# A nanobody against an AsnC/Lrp ligand-binding domain

The target is a transcription regulator AsnC/Lrp ligand binding domain-containing protein.

Target sequence: MLAFVHIEVTQGNLDEVGDALASVPEIVEAFSTTGGGDLLARVVARDNAHLEDVVQKLISLPGVVRTRTEVALRERVPHRLLPLVEAVGRAARR

Starting nanobody, numbered sequentially along the chain: QVQLQESGGGLVQSGGSLRLSCAASRNISDFKRMGWYRQAPGNQRELVASISKSGKPRYVDSVKGRFTISRDIAENTVYLQMNSLNPEDTAVYYCKGILRKDQDDRAYWGKGTQVTVSS

Here is the predicted structure of the unmutated complex.
Amino acid sequence: MLAFVHIEVTQGNLDEVGDALASVPEIVEAFSTTGGGDLLARVVARDNAHLEDVVQKLISLPGVVRTRTEVALRERVPHRLLPLVEAVGRAARR
Amino acid sequence: QVQLQESGGGLVQSGGSLRLSCAASRNISDFKRMGWYRQAPGNQRELVASISKSGKPRYVDSVKGRFTISRDIAENTVYLQMNSLNPEDTAVYYCKGILRKDQDDRAYWGKGTQVTVSS
């Protein structure tokens, strides 16, 4: 199952927490973000219990003050690049 | 609106005991998990022990058999009984509580209490 975890950190701890995310194998990618959150992690887990264990690891980090978890339901658009490549090709034909 | 206040720290000789208390401003049965962390000078804050909503304790290896986490729901207090203390246990001890609302986990910290173990 796939989930997105928004992570808020205490000021001055972004780099430290961000580096700590690399040690969590269930995190398949993570980004620093603009706006209301500090980090956004894509998490893959076997089931809800496994996802809860991952969320517990994240909120247990000393620099983390809040997590918000959104479970992905249905994949609407799969990960892909071909349509973008084609659109860029059409725009370049002038 | 969540306040955690630690007490019970102090100076104790090696081999001695201390009991830390963490008083909460709300019903501690509402917390998904509560725990104790410690931070020695120059180190990162580290987990010591935690207790789940169902009352199940967890300990790091360095304190197993010496420390006991417990809670008193009627008194809204979480305890850390620390026995067989040694100088390496010297740190500021922090209480932490985790509240879940919907899918939103929030961490709350106390201000800390100093524990100093003399040799």

All structures and binding effects described here come from computation rather than measurement.

## CDR1 and CDR3 near target I59

The first design combines R33K in CDR1 with I98L in CDR3 and is predicted to impair binding severely. In the starting nanobody, which serves as the baseline, R33 only grazes target Q56, while I98 rests against I59 on the same target helix. Both mutations are conservative, yet the model cannot place the mutant with confidence. Their effects cannot be separated, and neither is kept.

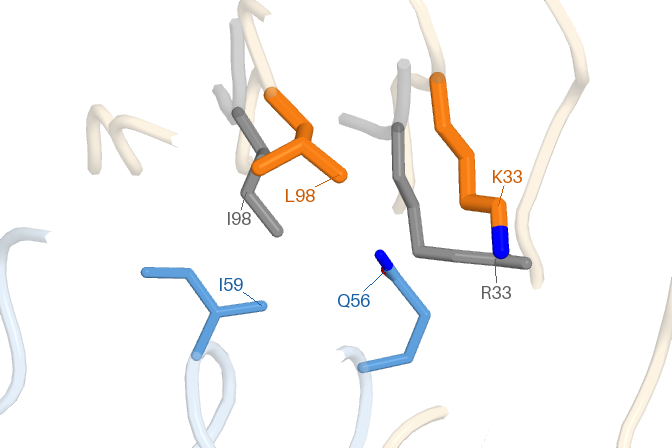
R33K and I98L near target Q56 and I59, with old side chains in gray, new ones in orange and target residues in blue. Here and below, any dashes link polar atoms that lie close in one sampled model; the description keeps to bonds found in a majority of the models.

D105K, in CDR3, makes the nanobody far less likely to bind, by the model. Binder D105 lies against target I59, and its backbone hydrogen-bonds to that of T67 in a target strand. The charge reversal leaves no reliable complex to inspect, and aspartate stays.

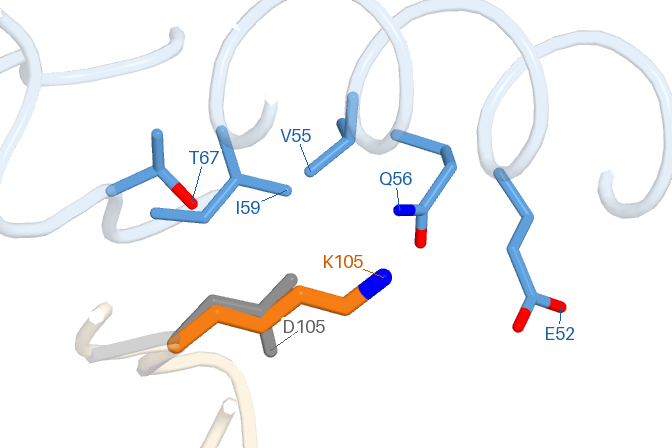
D105K with target E52, V55, Q56, I59 and T67.

With A107Y, also in CDR3, predicted affinity is much lower. Binder A107 nestles against target I59 and V65 and forms a backbone hydrogen bond with V65. The mutant has no well-defined placement, plausibly because an aromatic ring cannot fit where a methyl group sits between paired backbones. Alanine is retained.

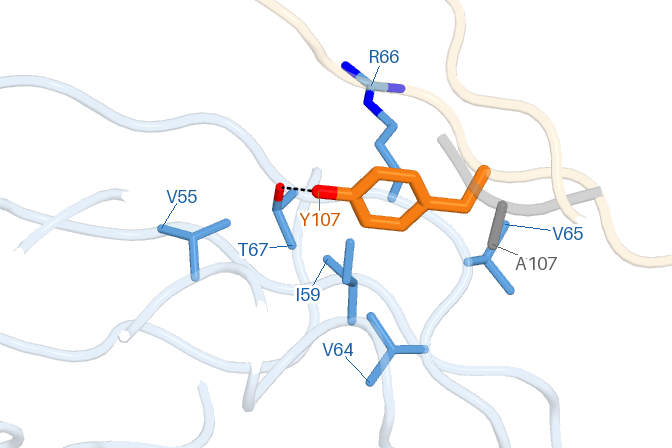
A107Y among target V55, I59, V65 and T67.

The CDR3 pair I98V and R100H is predicted to impair binding greatly. In the baseline, I98 touches target I59 and R100 forms a salt bridge with target E52. Valine has less reach than isoleucine, and histidine is usually uncharged, but without a dependable model of the complex the loss cannot be assigned to either. Both are dropped.

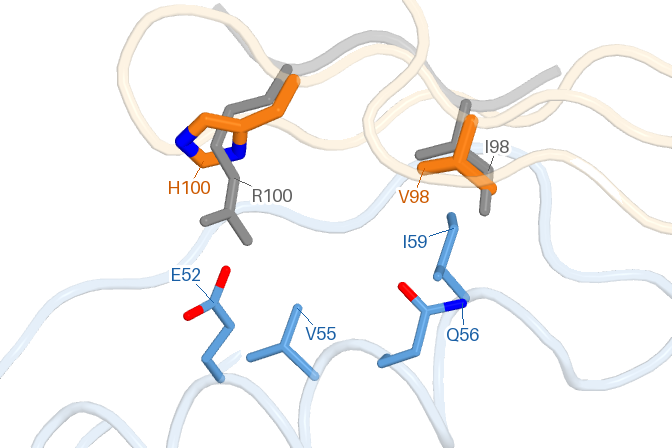
I98V and R100H facing target E52, V55, Q56 and I59.

## The helix face around target E52 and Q56

R100K and Q103W, made together in CDR3, are predicted to improve binding. Binder Q103 contacts only target T69, through packing and a backbone hydrogen bond. Tryptophan preserves both and extends to L51, E52 and V55 on the target helix. Binder K100, by contrast, gives up the arginine's salt bridge and scarcely reaches E52.

Elsewhere, binder K32 loses its own salt bridge to E52, binder D104 stops packing against target R66, and framework Y37 gains contact with target P62. Covering a largely nonpolar patch with the indole ring may outweigh the lost ion pairs, although this design does not isolate either mutation. Both enter the baseline.

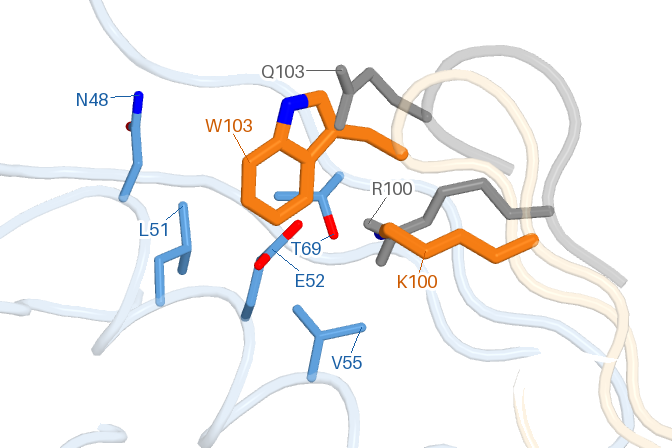
R100K and Q103W beside target L51, E52, V55 and T69.

K32A in CDR1 leaves predicted affinity essentially unchanged. Binder K32 hydrogen-bonds to target Q56, whereas alanine makes no lasting contact. Binder K100 picks up a hydrogen bond to Q56 instead, which may compensate. The baseline keeps K32.

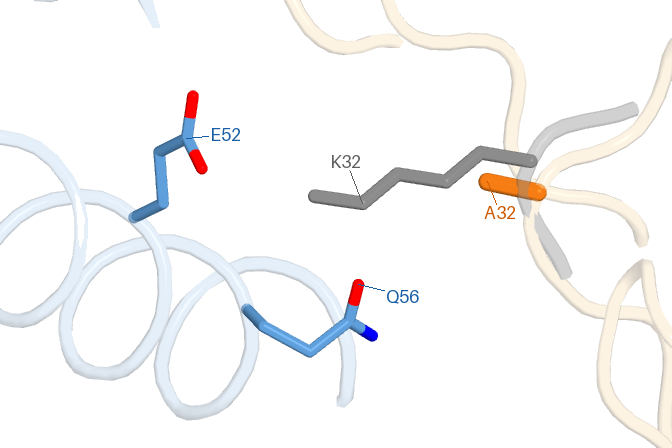
K32A near target E52 and Q56.

By the model, I98P in CDR3 is far less likely to bind. The isoleucine's contact with target I59 gives way to a complex too uncertain to interpret. Proline is shorter, lacks a backbone NH and restricts the chain, so it could disturb both packing and loop shape. I98 stays.

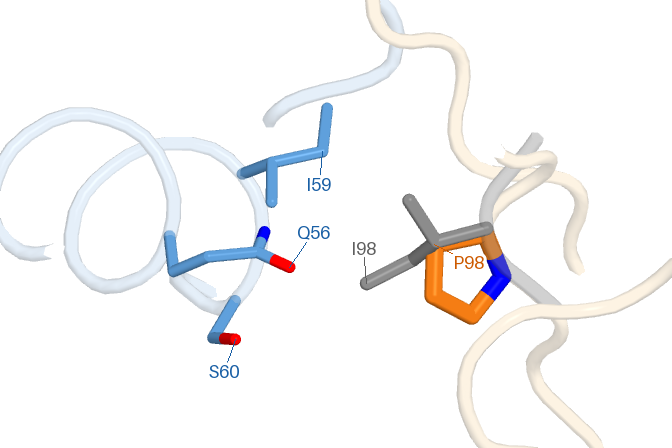
I98P opposite target Q56, I59 and S60.

Predicted affinity is higher with R33W in CDR1. Arginine and tryptophan both merely brush target Q56, and the one new interaction is a hydrogen bond from binder K100 to Q56. The ring may help arrange neighboring side chains, but the direct contacts do not explain the gain. W33 joins the baseline.

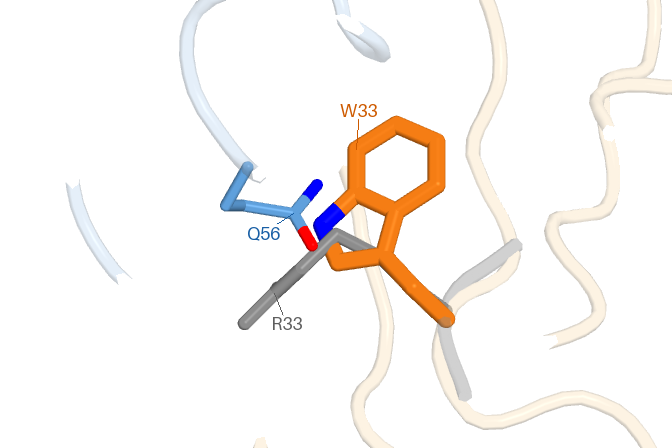
R33W beside target Q56.

## CDR3 between the target helix and strand

A design carrying K96Y and R106L, both in CDR3, is predicted to impair binding sharply. Binder K96 hydrogen-bonds to the backbone of target I59 and S60 at the end of the helix, where exposed carbonyls suit an ammonium group. Binder R106 lies against target R66 despite their like charges. The double mutant cannot be positioned reliably. Losing the lysine's bonds is one possible cause, but the two mutations are confounded, and neither is adopted.

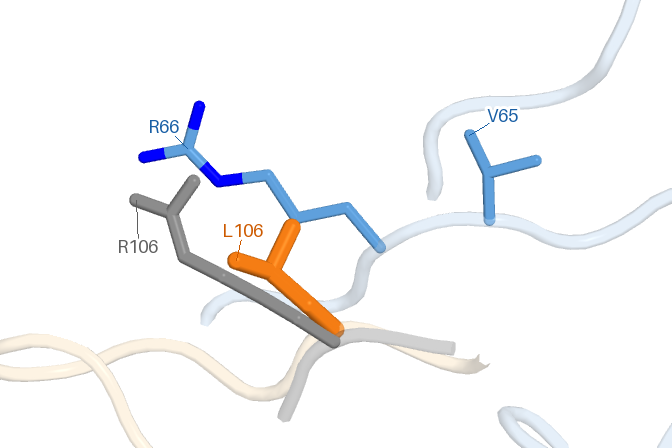
R106L near target V65 and R66.

D105K, tried on the baseline that now contains both tryptophans, again gives much lower predicted affinity. This time the complex can be examined. Lysine keeps the aspartate's contact with target I59 and backbone bond to T67, and adds a salt bridge to E52, packing against V55 and a hydrogen bond to Q56. Binder K32 also regains its bridge to E52, while binder K100 loses its bond to Q56. These mostly attractive contacts do not account for the decline, and D105 stays.

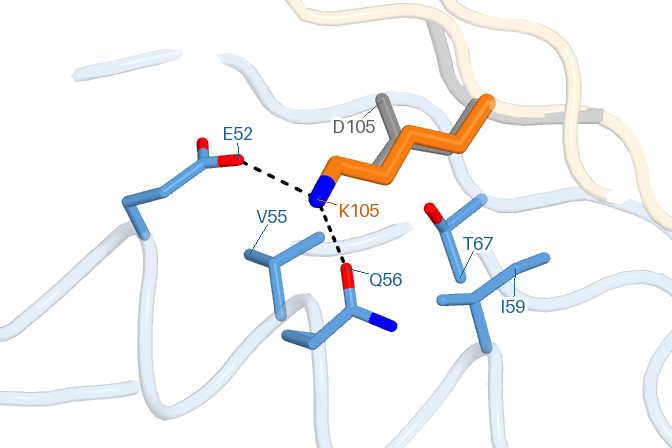
D105K among target E52, V55, Q56, I59 and T67.

R106E in CDR3 is about as likely to bind as the baseline, by the model. Glutamate still lies along target R66 and replaces the like-charge pairing with a salt bridge. However, binder D104 loses its own bridge to R66, so the two acids may simply trade a partner. Binder K32 also replaces K100 in bonding to target Q56, and binder W103 reaches target N48. R106 is retained.

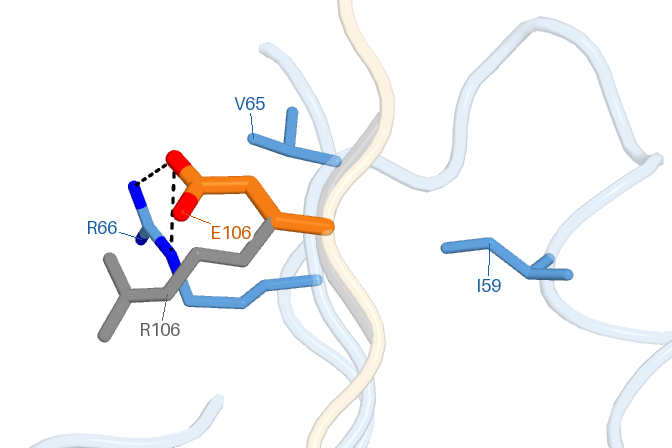
R106E with target I59, V65 and R66.

W103L in CDR3 is predicted to impair binding heavily. Leucine holds the backbone hydrogen bond and packing with target T69 but loses the tryptophan's contacts with target L51 and E52. This single mutation shows that the model favors tryptophan here, and suggests that hydrophobicity alone is insufficient. Leucine, like the original glutamine, seems too small to span strand and helix. W103 remains.

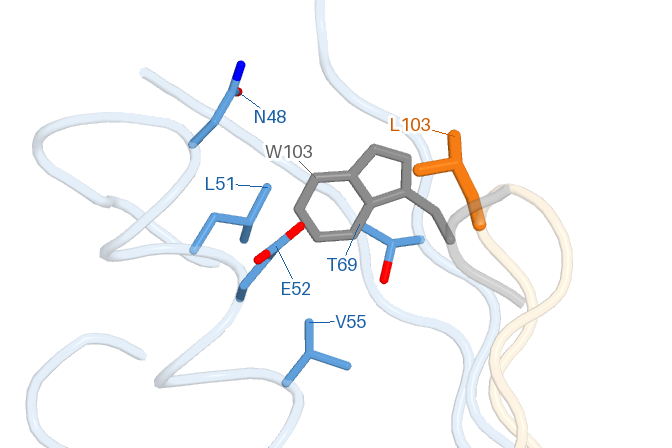
W103L facing target L51, E52, V55 and T69.

Predicted affinity is far lower for R106G in CDR3. Glycine removes the side chain that lies against target R66, and no trustworthy complex emerges. Since arginine and glutamate perform alike, the position probably depends less on charge than on a side chain that provides packing and limits backbone flexibility. The mutation is discarded.

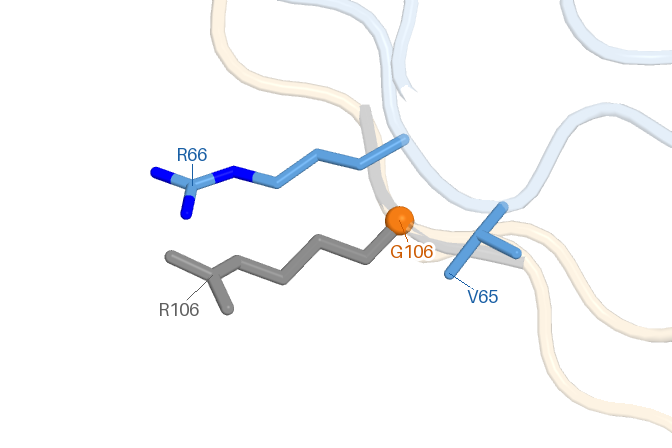
R106G near target V65 and R66.

## Polar side chains of CDR3

K100N in CDR3 makes the nanobody more likely to bind, by the model. Binder K100 hydrogen-bonds to target Q56, whereas asparagine has no persistent contact with the target, so the contacts offer no explanation. A short, neutral residue might suit the loop or ease charge crowding near binder K32. N100 is carried into the baseline.

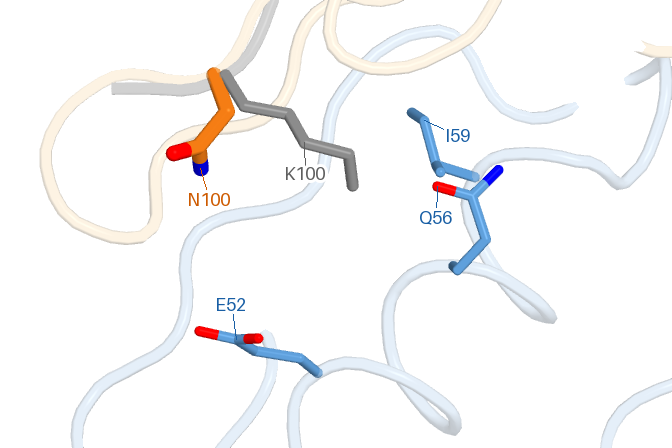
K100N near target E52, Q56 and I59.

Together, the CDR3 mutations D104E and D105K are predicted to impair binding greatly. Binder D104 forms a salt bridge with target R66 and leans on R68. Glutamate keeps the bridge but shifts its packing to R66. Binder K105 adds target E52 and V55 to the aspartate's contacts with I59 and T67.

Three contacts disappear elsewhere: binder W33 with target Q56, Y37 with P62, and W103 with E52, although W103 gains target V71. D105K is unfavorable alone on earlier baselines and could account for the loss, leaving the effect of D104E unknown. Neither is kept.

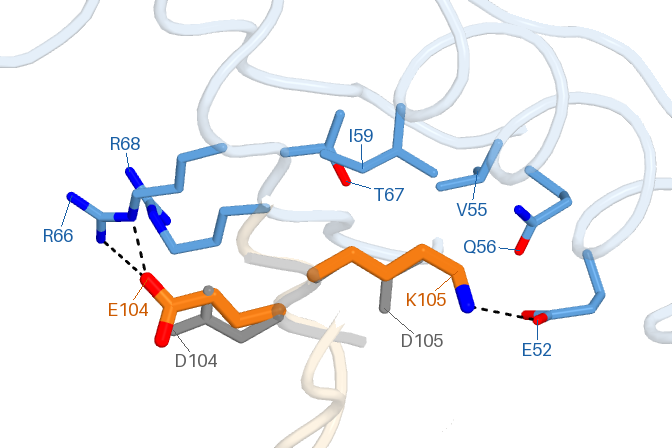
D104E and D105K with target E52, V55, I59, R66, T67 and R68.

D104V in CDR3 lowers predicted affinity. Valine contacts both target R66 and R68, and binder W103 again reaches target V71, but the aspartate's salt bridge to R66 is gone. A carboxylate probably suits this pair of arginines better than a nonpolar group does. D104 is retained.

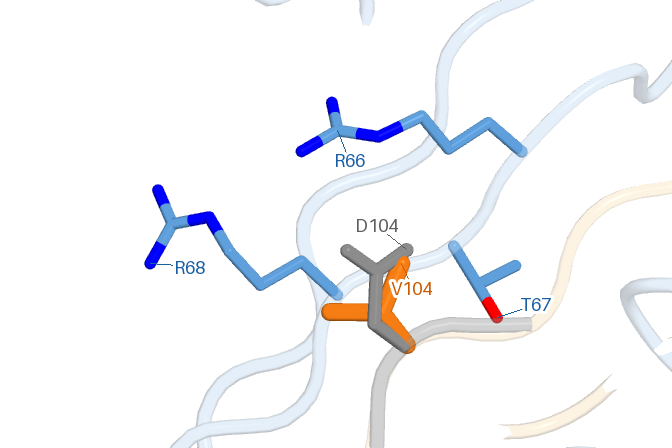
D104V beside target R66, T67 and R68.

D105K alone, on the baseline containing N100, is once more far less likely to bind, by the model. Lysine preserves the contacts with target I59 and T67 and adds the E52 salt bridge and V55 packing. The penalty therefore does not require a positive residue at binder position 100. Aspartate may support the CDR3 conformation, or lysine may be costly to bury, but the contacts settle neither idea. D105 stays.

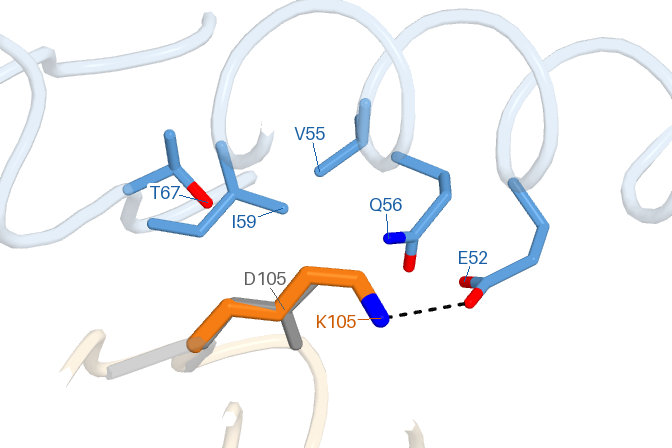
D105K against target E52, V55, Q56, I59 and T67.

## The interface as a whole

The best design differs from the starting nanobody by R33W, R100N and Q103W. Its predicted affinity is much higher, and its interface is modelled with confidence.

Final nanobody: QVQLQESGGGLVQSGGSLRLSCAASRNISDFKWMGWYRQAPGNQRELVASISKSGKPRYVDSVKGRFTISRDIAENTVYLQMNSLNPEDTAVYYCKGILNKDWDDRAYWGKGTQVTVSS

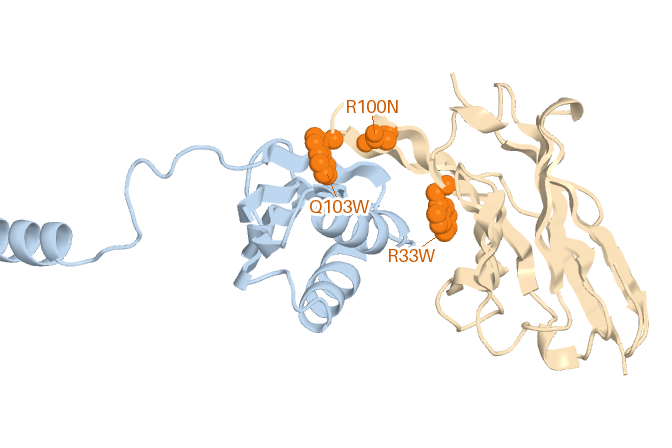
The final complex, with the target in pale blue, the nanobody in pale orange and side chains that differ from the start as orange spheres.

The predictions favor a CDR3 that pairs with the target strand, with backbone hydrogen bonds from binder positions 103, 105 and 107 to target T69, T67 and V65. Along this segment they favor a large aromatic residue at 103 to reach target L51 and E52, an acid at 104 for R66, aspartate at 105 and a small residue at 107. Position 106 accepts arginine or glutamate alongside R66.

On the helix side, the favored binder has I98 against target I59, W33 against Q56 and a neutral asparagine at 100, while the K32 side chain appears dispensable. Binder K96 bonds to the backbone of target I59 and S60, though it is never changed alone. The framework contacts are untested: Y37, R45 and W109 surround target P62, Y37 also bonds to the backbone of S60, and Q44 bonds to E16.

The model disfavors proline at binder position 98, leucine at 103, valine at 104, lysine at 105, glycine at 106 and tyrosine at 107. Extra salt bridges are a poor guide on this target, since the best design forms none with E52 and every design carrying K105 is predicted to bind much more weakly than its baseline.